# Fitting a minibinder to the surface of a Streptomyces proteinase inhibitor

Let's begin with the surface our binder covers. It offers a tryptophan on a strand, a leucine on a helix, and loops that bring in an arginine, a histidine, a phenylalanine and a proline. This patch belongs to our target, proteinase inhibitor I36 SMPI from Streptomyces.

Here is the target sequence: MATGLALGAALAGGLTAPATAASAASGAPKSGTALGTCAKGALCLWPGQHFWGERRTYEVGAVRMEDCRRLPRRVSAKSFANRTGHPVTVYESAECAETREFHTHPSGSWTPEGAYAVRAFKVWEH

And here is the starting minibinder, 63 residues long: NPAEYFEMLLEMLEQPEEYSPNEIEQFKAETIKVAEGKSFGTPYKPTPEEKARAKKAGVDLDQ

Predicted starting complex, target first:
């Protein structure tokens, strides 16, 4: 079966097309500038306000939709960027409990001064 | 780190196909707040290099 993967020329190393399957960034924080890039299709979270500190990146294809995703123990976020293409709710509760602070942010939103320490999030289908 | 807001804005302006117009406009608004000292408490003026990069991207930061 011929899988016409025409777009391989830019794939240094002679690999199959990077079908974005390799970006399992869960728990793999990327060190960067305080205001580093946030890739299209991702949710990026920073521990400090104004995108300060070690950025954590969650690609939309690597998270379960409508499921509570807890940040690692001792990790919280005070700023974030939603570039997932979907609404994202961020929670002060590590269990996504709506008895503590939470707010839903549309895709394309950048929040430099979160009002509470985010401990979990959900990515919604719509 | 006001300078980092300008750097991100410049990257957005230099890569307009990577960022939506709404993202760029939102970030311009945040960068203006930073420049006016509303975010970090101290006004920030862009450097000559930042001004030159913005002008090359079609934006005048003459402040």
């Amino acid at each position: 079966m011929a899988t016409g993967l025409a777009l391989g020329a830019a794939l240094a190393g002679g690999l199959t097309a990077p079908a974005t399957a390799a970006s399992a960034a869960s728990g793999a924080p990327k060190s960067g500038t305080a205001l580093g890039t946030c890739a299209k299709g991702a949710l990026c979270l920073w521990p400090g306000q104004h995108f300060w500190g070690e950025r954590r990146t969650y690609e939309v294809g690597a998270v379960r939709m409508e499921d509570c995703r807890r940040l690692p123990r001792r990790v919280s976020a005070k700023s974030f960027a939603n570039r997932t293409g979907h609404p994202v709710t961020v929670y002060e509760s590590a269990e996504c409990a709506e008895t503590r602070e939470f707010h839903t942010h549309p895709s394309g939103s950048w929040t430099p001064e979160g009002a509470y320490a985010v401990r979990a999030f959900k990515v919604w289908e719509h | 780190n006001p300078a980092e807001y300008f750097e991100m804005l410049l990257e957005m302006l230099e890569q307009p196909e990577e960022y939506s117009p709404n993202e760029i406009e939102q970030f311009k608004a945040e960068t203006i707040k930073v420049a006016e000292g509303k975010s970090f408490g101290t006004p920030y003026k862009p450097t000559p290099e930042e001004k030159a990069r913005a002008k090359k991207a079609g934006v005048d930061l003459d402040q």

The binder meets the patch with two helices and nearby loops. Each trial makes substitutions in the best design so far, which we will call the working design. All structures and binding effects here are computed predictions, and none is an experimental finding.

## Trial 1: E23G

The variant E23G gives a predicted loss of affinity. Glu23, on the binder's second helix, forms a salt bridge with target Arg83, hydrogen-bonds to Trp110 and rests against Gly108. With glycine, no reliable bound arrangement emerges. Losing the side chain probably costs those interactions, and glycine may also loosen the helix. We keep glutamate.

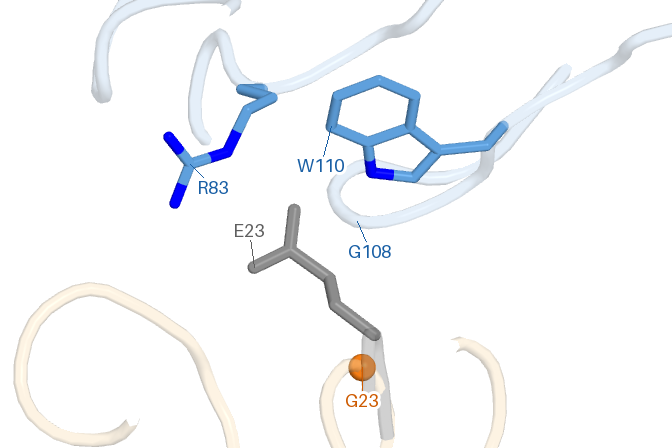
E23G laid onto the earlier design's pose, with the old side chain in gray, the new residue in orange, and target Arg83, Gly108 and Trp110 in blue. Each close-up shows one of several predicted models, with close polar atoms joined by dashes; the text follows the consensus of the predictions, so the two can differ.

## Trial 2: F27R

The predicted consequence of F27R is weakened binding. Phe27, one turn along the same binder helix, lies against target Leu35 and Trp110, whereas the arginine variant cannot be placed with confidence. A charged group is presumably a poor match for these nonpolar neighbours, and phenylalanine stays.

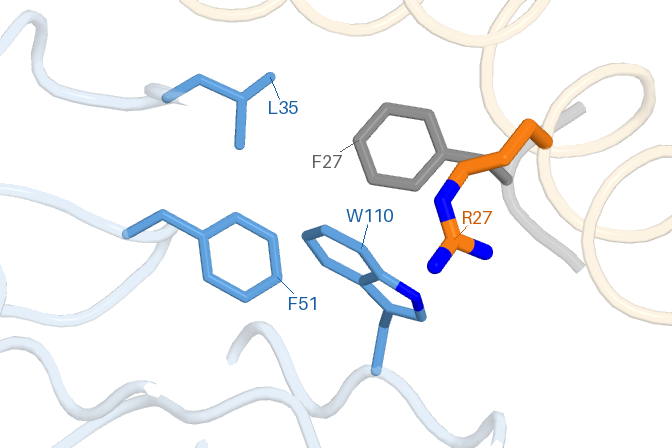
F27R laid onto the earlier design's pose, beside target Leu35, Phe51 and Trp110.

## Trial 3: E23M and F40D

Applied together, E23M and F40D are predicted to be detrimental to binding. Methionine cannot reproduce the salt bridge from binder Glu23 to target Arg83, and aspartate replaces the ring of Phe40, a binder loop residue that leans on target His50. The resulting pose is uncertain. Either substitution could be responsible, and we take neither forward.

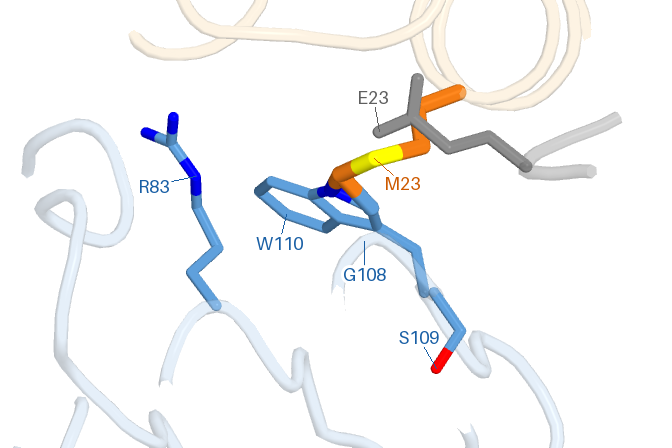
E23M with target Arg83, Gly108, Ser109 and Trp110.

## Trial 4: Q26K

With Q26K on the binder, computed affinity decreases relative to the working design. Gln26, on the second helix, sits against target Trp110 and hydrogen-bonds to its backbone. The lysine variant has no dependable pose to inspect, but a positive charge may be hard to accommodate so close to that strand. The substitution is dropped.

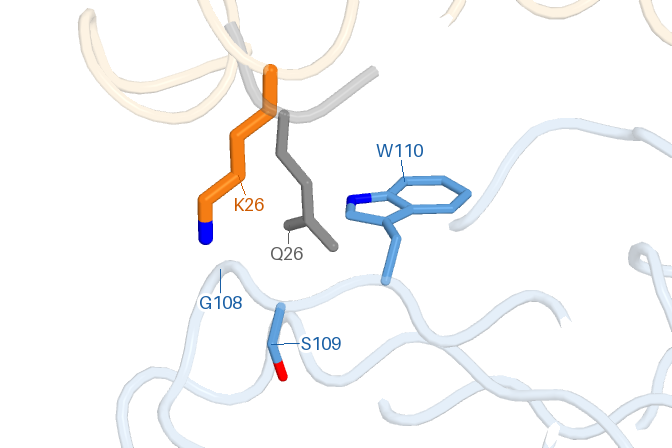
Q26K laid onto the earlier design's pose, near target Gly108, Ser109 and Trp110.

## Trial 5: M8F

The expected effect of M8F is that binding gets neither stronger nor weaker. Met8, on the binder's first helix, touches target Leu35 and Trp110. Phenylalanine keeps both and reaches Gly36, but binder Met12 loses its own contact with Trp110. The gain and loss may cancel, and we stay with methionine.

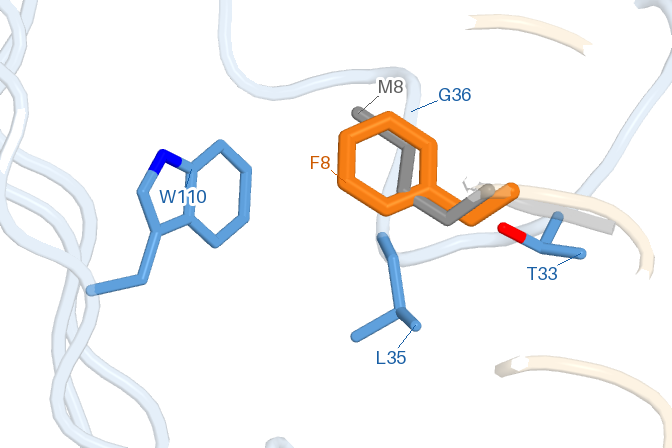
M8F among target Thr33, Leu35, Gly36 and Trp110.

## Trial 6: E30I

The binder with E30I is expected to bind about as avidly as the working design. At this second-helix position, glutamate and isoleucine both rest on target Pro112. That suggests the contact has little need for a charge. The working design is unchanged.

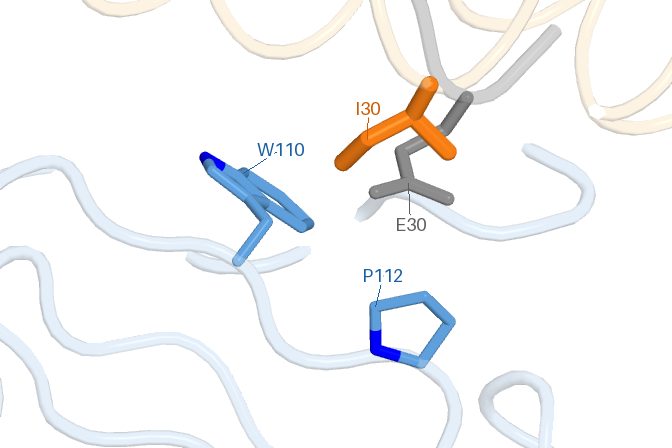
E30I beside target Trp110 and Pro112.

## Trial 7: N1M

The variant N1M gives a predicted gain in affinity. Asn1, at the very start of the binder, makes no lasting contact with the target, while methionine settles against target Trp52. A flexible, sulfur-containing side chain suits an aromatic ring, so it plausibly extends the nonpolar interface. N1M enters the working design.

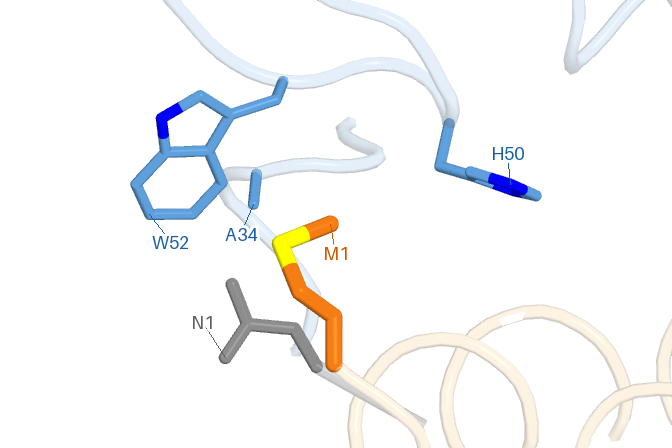
N1M with target Ala34, His50 and Trp52.

## Trial 8: Y19F and Q26F

The modelled consequence of Y19F with Q26F is greatly strengthened binding. In the binder's loop, Tyr19 lies against target Arg83; phenylalanine keeps that contact and adds Trp110. At binder position 26, the hydrogen bond to the Trp110 backbone gives way to a ring that meets target Phe51, Trp110 and Pro112.

The binder also shifts. Its Glu4 moves from target Leu35 to Trp52, and its Met8 reaches Phe51, while its Tyr5 loses a hydrogen bond to His50 and its Met12 leaves Trp110. Broader nonpolar packing probably outweighs the lost hydrogen bonds, though this trial alone cannot divide the credit. We carry both substitutions forward.

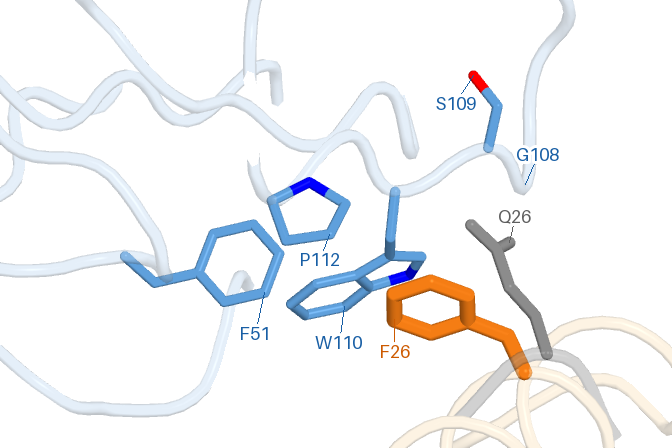
Q26F with target Phe51, Gly108, Ser109, Trp110 and Pro112.

## Trial 9: M8L and F26Y

Applied to this binder, M8L and F26Y are predicted to be highly detrimental. Leucine at position 8 keeps target Phe51 but trades Leu35 for Gly36. Tyrosine at position 26 hydrogen-bonds to the target's Trp110 backbone and stays against Trp110 and Pro112, yet loses Phe51.

New contacts from binder Met1 to target His50, and from binder Met12 to Trp110, do not make up the difference. The branched leucine, the added hydroxyl or both may disturb the fit. We keep neither.

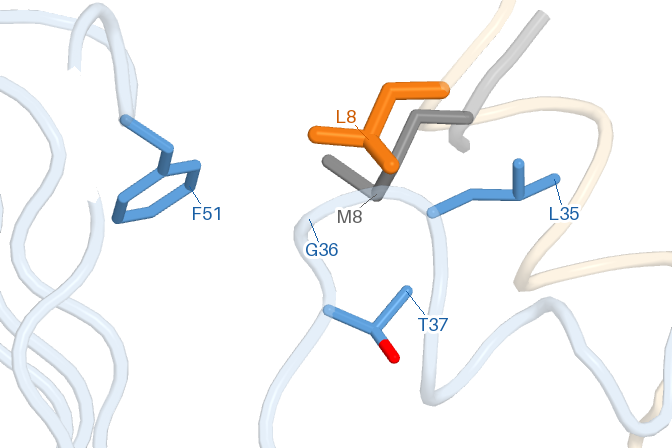
M8L among target Leu35, Gly36, Thr37 and Phe51.

## Trial 10: F26A

With F26A on the binder, predicted affinity falls far below that of the working design. Binder Phe26 spans target Phe51, Trp110 and Pro112, and alanine holds on to none of them. Because this substitution comes alone, it is good evidence that filling this space matters. Phenylalanine remains.

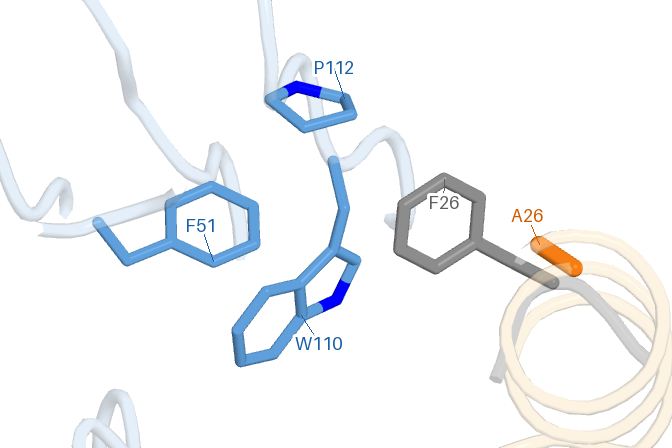
F26A facing target Phe51, Trp110 and Pro112.

## Trial 11: F19Y

The expected effect of F19Y is that binding stays about the same. Back in the binder's loop, tyrosine touches target Arg83 but gives up Trp110, which binder Met12 regains. Notice that this undoes half of trial 8 at little apparent cost, pointing to Q26F as the main source of that gain. The working design retains Phe19.

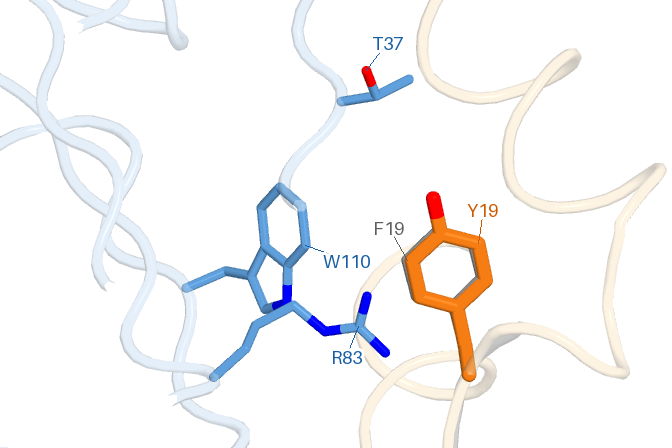
F19Y with target Thr37, Arg83 and Trp110.

## Trial 12: T47S

The binder with T47S is predicted to hold the target about as tightly as the working design. Neither threonine nor serine makes a persistent target contact from this loop, so removing a methyl group probably leaves the interface undisturbed. We keep threonine.

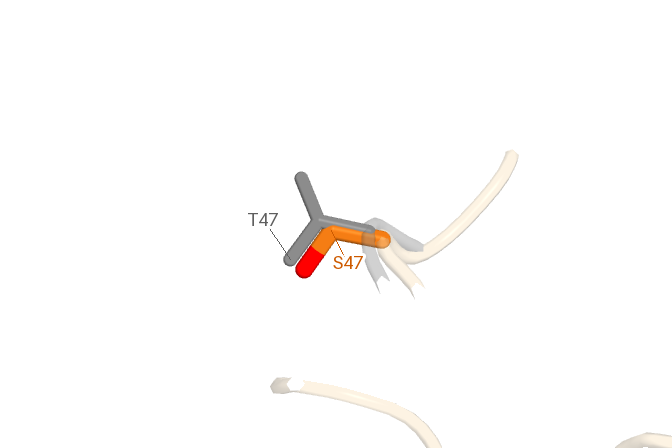
T47S, with no target residue close enough to be drawn.

## Trial 13: Y5I and F19L

The variant carrying Y5I and F19L shows a large predicted loss of affinity. Tyr5, on the binder's first helix, lies against target His50 and Phe51, and isoleucine retains only His50. Leucine at binder position 19 loses target Trp110 and merely grazes Arg83, although binder Met12 picks up Trp110.

Both substitutions replace a broad ring with a smaller, branched side chain, which may leave the surface poorly covered. We cannot separate their effects, and both are dropped.

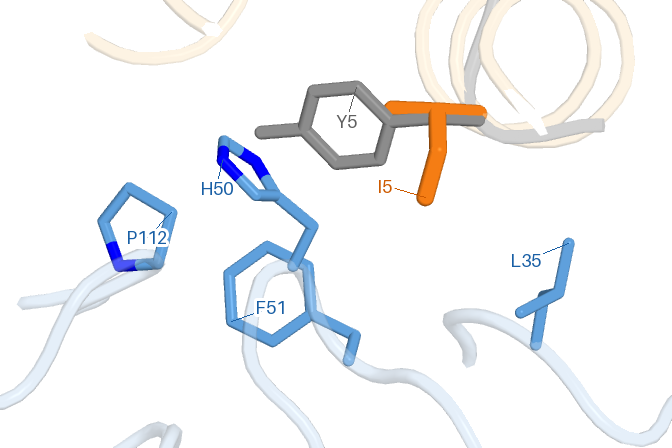
Y5I with target Leu35, His50, Phe51 and Pro112.

## Trial 14: S39A

The computed consequence of S39A is preserved binding. Serine in this binder loop only brushes target His50 and Glu113, and alanine does the same. The hydroxyl appears to contribute little, and the working design stays as it is.

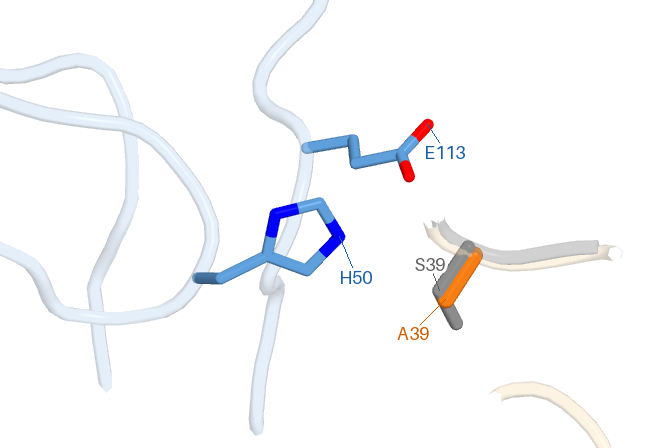
S39A, with the old binder laid onto the new pose, near target His50 and Glu113.

## Trial 15: F19D

Applied to this binder, F19D is predicted to be very damaging to binding. Binder Phe19 lies against target Arg83 and Trp110. Aspartate exchanges that packing for a salt bridge with Arg83, while binder Met8 gains a contact with target Gly36.

Why might a new salt bridge fall short? Aspartate is costly to draw out of water, and it cannot cover the surface as phenylalanine or tyrosine can. We keep the ring.

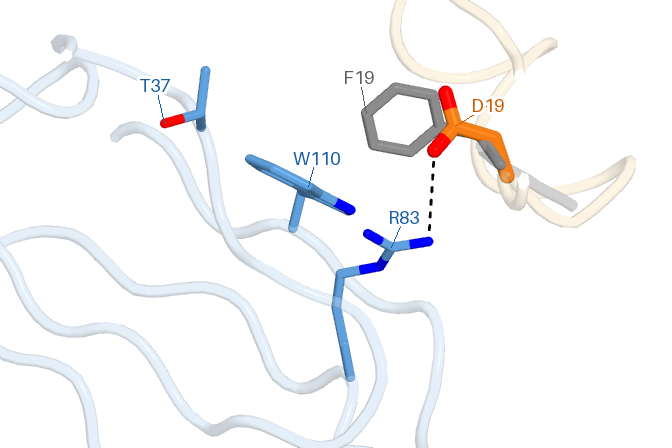
F19D beside target Thr37, Arg83 and Trp110.

## Trial 16: M12A

With M12A on the binder, predicted affinity increases relative to the working design. Met12, on the first helix, rests on target Thr37, whereas alanine only skims Thr33 and Leu35.

The rest of the binder repositions as well. Its Glu11 hydrogen-bonds to the backbone of target Ala34, its Gln15 meets Thr33 and its Phe19 reaches Leu35, although its Phe26 lets go of Phe51. A small, helix-friendly side chain may give its neighbours room to settle against the target. M12A joins the working design.

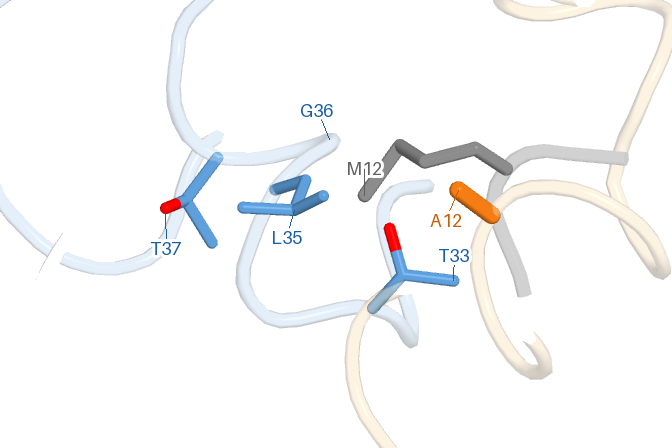
M12A among target Thr33, Leu35, Gly36 and Thr37.

## Trial 17: F40M

The expected effect of F40M is that binding gets weaker. Both side chains lean on target His50 from the binder's loop. Elsewhere, the backbone of binder Ser39 gains a hydrogen bond to His50, while binder Glu11 loses its bond to target Ala34. These exchanges do not clearly explain the result, though a flat ring may suit histidine better. Phenylalanine stays.

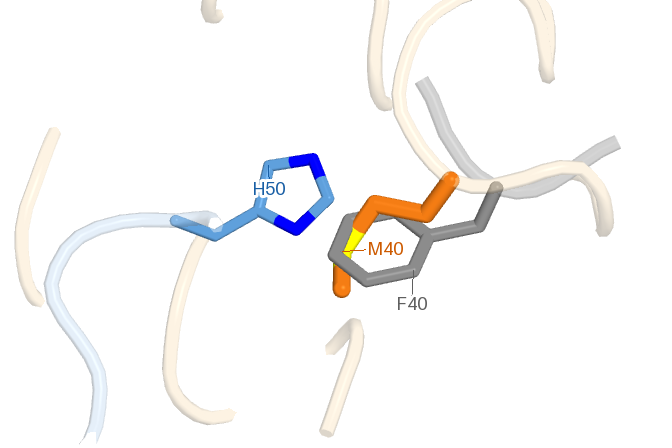
F40M next to target His50.

## Trial 18: F27S

The binder with F27S is expected to bind far less avidly than the working design. The ring that covers target Leu35 and Trp110 becomes a small polar group, and no trustworthy pose remains. With arginine also unfavorable here, the simplest inference is that this position needs nonpolar bulk. We retain phenylalanine.

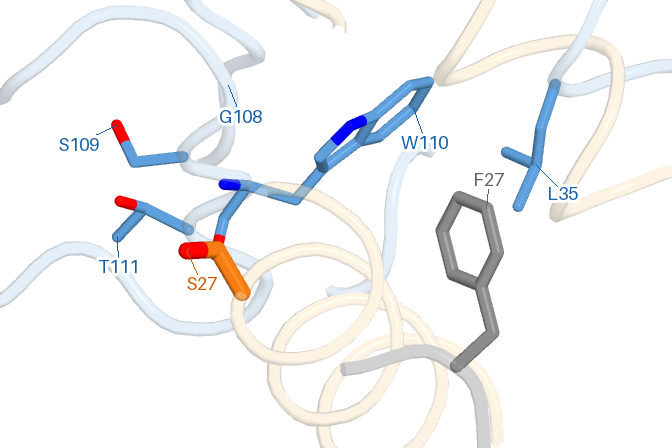
F27S laid onto the earlier design's pose, with target Leu35 and Gly108 through Thr111.

## Trial 19: M8Y

The variant M8Y gives roughly unchanged predicted affinity. Binder Met8 touches target Leu35 and Phe51. Tyrosine leaves Leu35, lies against target Thr37, Trp46, Phe51 and Trp110, and hydrogen-bonds to the Thr37 backbone.

The binder moves, and its Phe26 recovers target Phe51. However, its Glu11 loses target Thr33 and Ala34, and its Phe19 loses Leu35. The local gains seem to be paid for elsewhere, so we keep methionine.

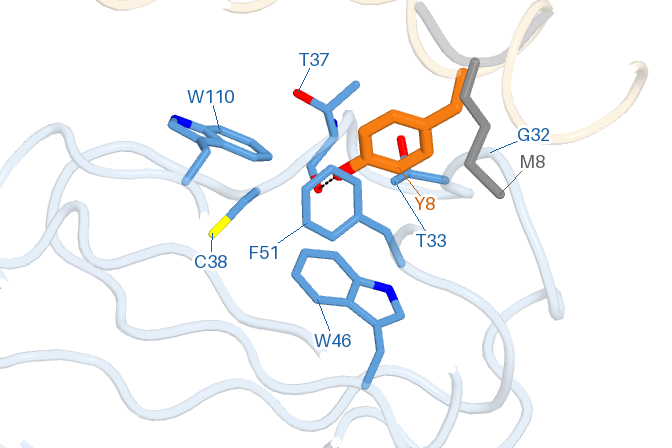
M8Y among target residues including Thr33, Thr37, Trp46, Phe51 and Trp110.

## What this target wants from a binder

The best design overall carries N1M, M12A, Y19F and Q26F. It is predicted to bind far better than the starting design, and its interface is modelled with confidence.

Here is its sequence: MPAEYFEMLLEALEQPEEFSPNEIEFFKAETIKVAEGKSFGTPYKPTPEEKARAKKAGVDLDQ

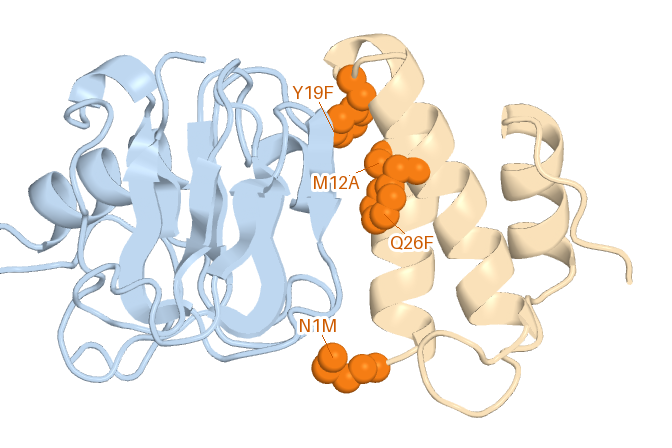
The whole final complex, with the target in pale blue, the binder in pale orange and the side chains that differ from the start as orange spheres.

So what should we take away? The predictions favor aromatic side chains gathered around target Trp110. Binder Phe26 spans Trp110 and Pro112, while binder Phe27 spans Trp110 and Leu35. At binder position 19, beside target Arg83, phenylalanine and tyrosine do about equally well where they are compared. Next to these rings, the predictions favor keeping binder Glu23, with its salt bridge to Arg83 and hydrogen bond to Trp110.

Around that core, they favor binder Met1 against target Trp52, binder Phe40 against target His50, and a small alanine at position 12, which appears to let binder Glu11 reach the target's Ala34 backbone. Binder Tyr5 is reasonable to keep against target His50 and Phe51, although it is never changed alone. Binder position 8 accepts methionine or an aromatic ring, and positions 30, 39 and 47 tolerate the substitutions tried.

Finally, the predictions argue against shrinking the core rings, placing charges at binder positions 19, 26 or 27, or stripping away binder Glu23. On this surface, a new hydrogen bond or salt bridge has to be weighed against the packing given up to make it.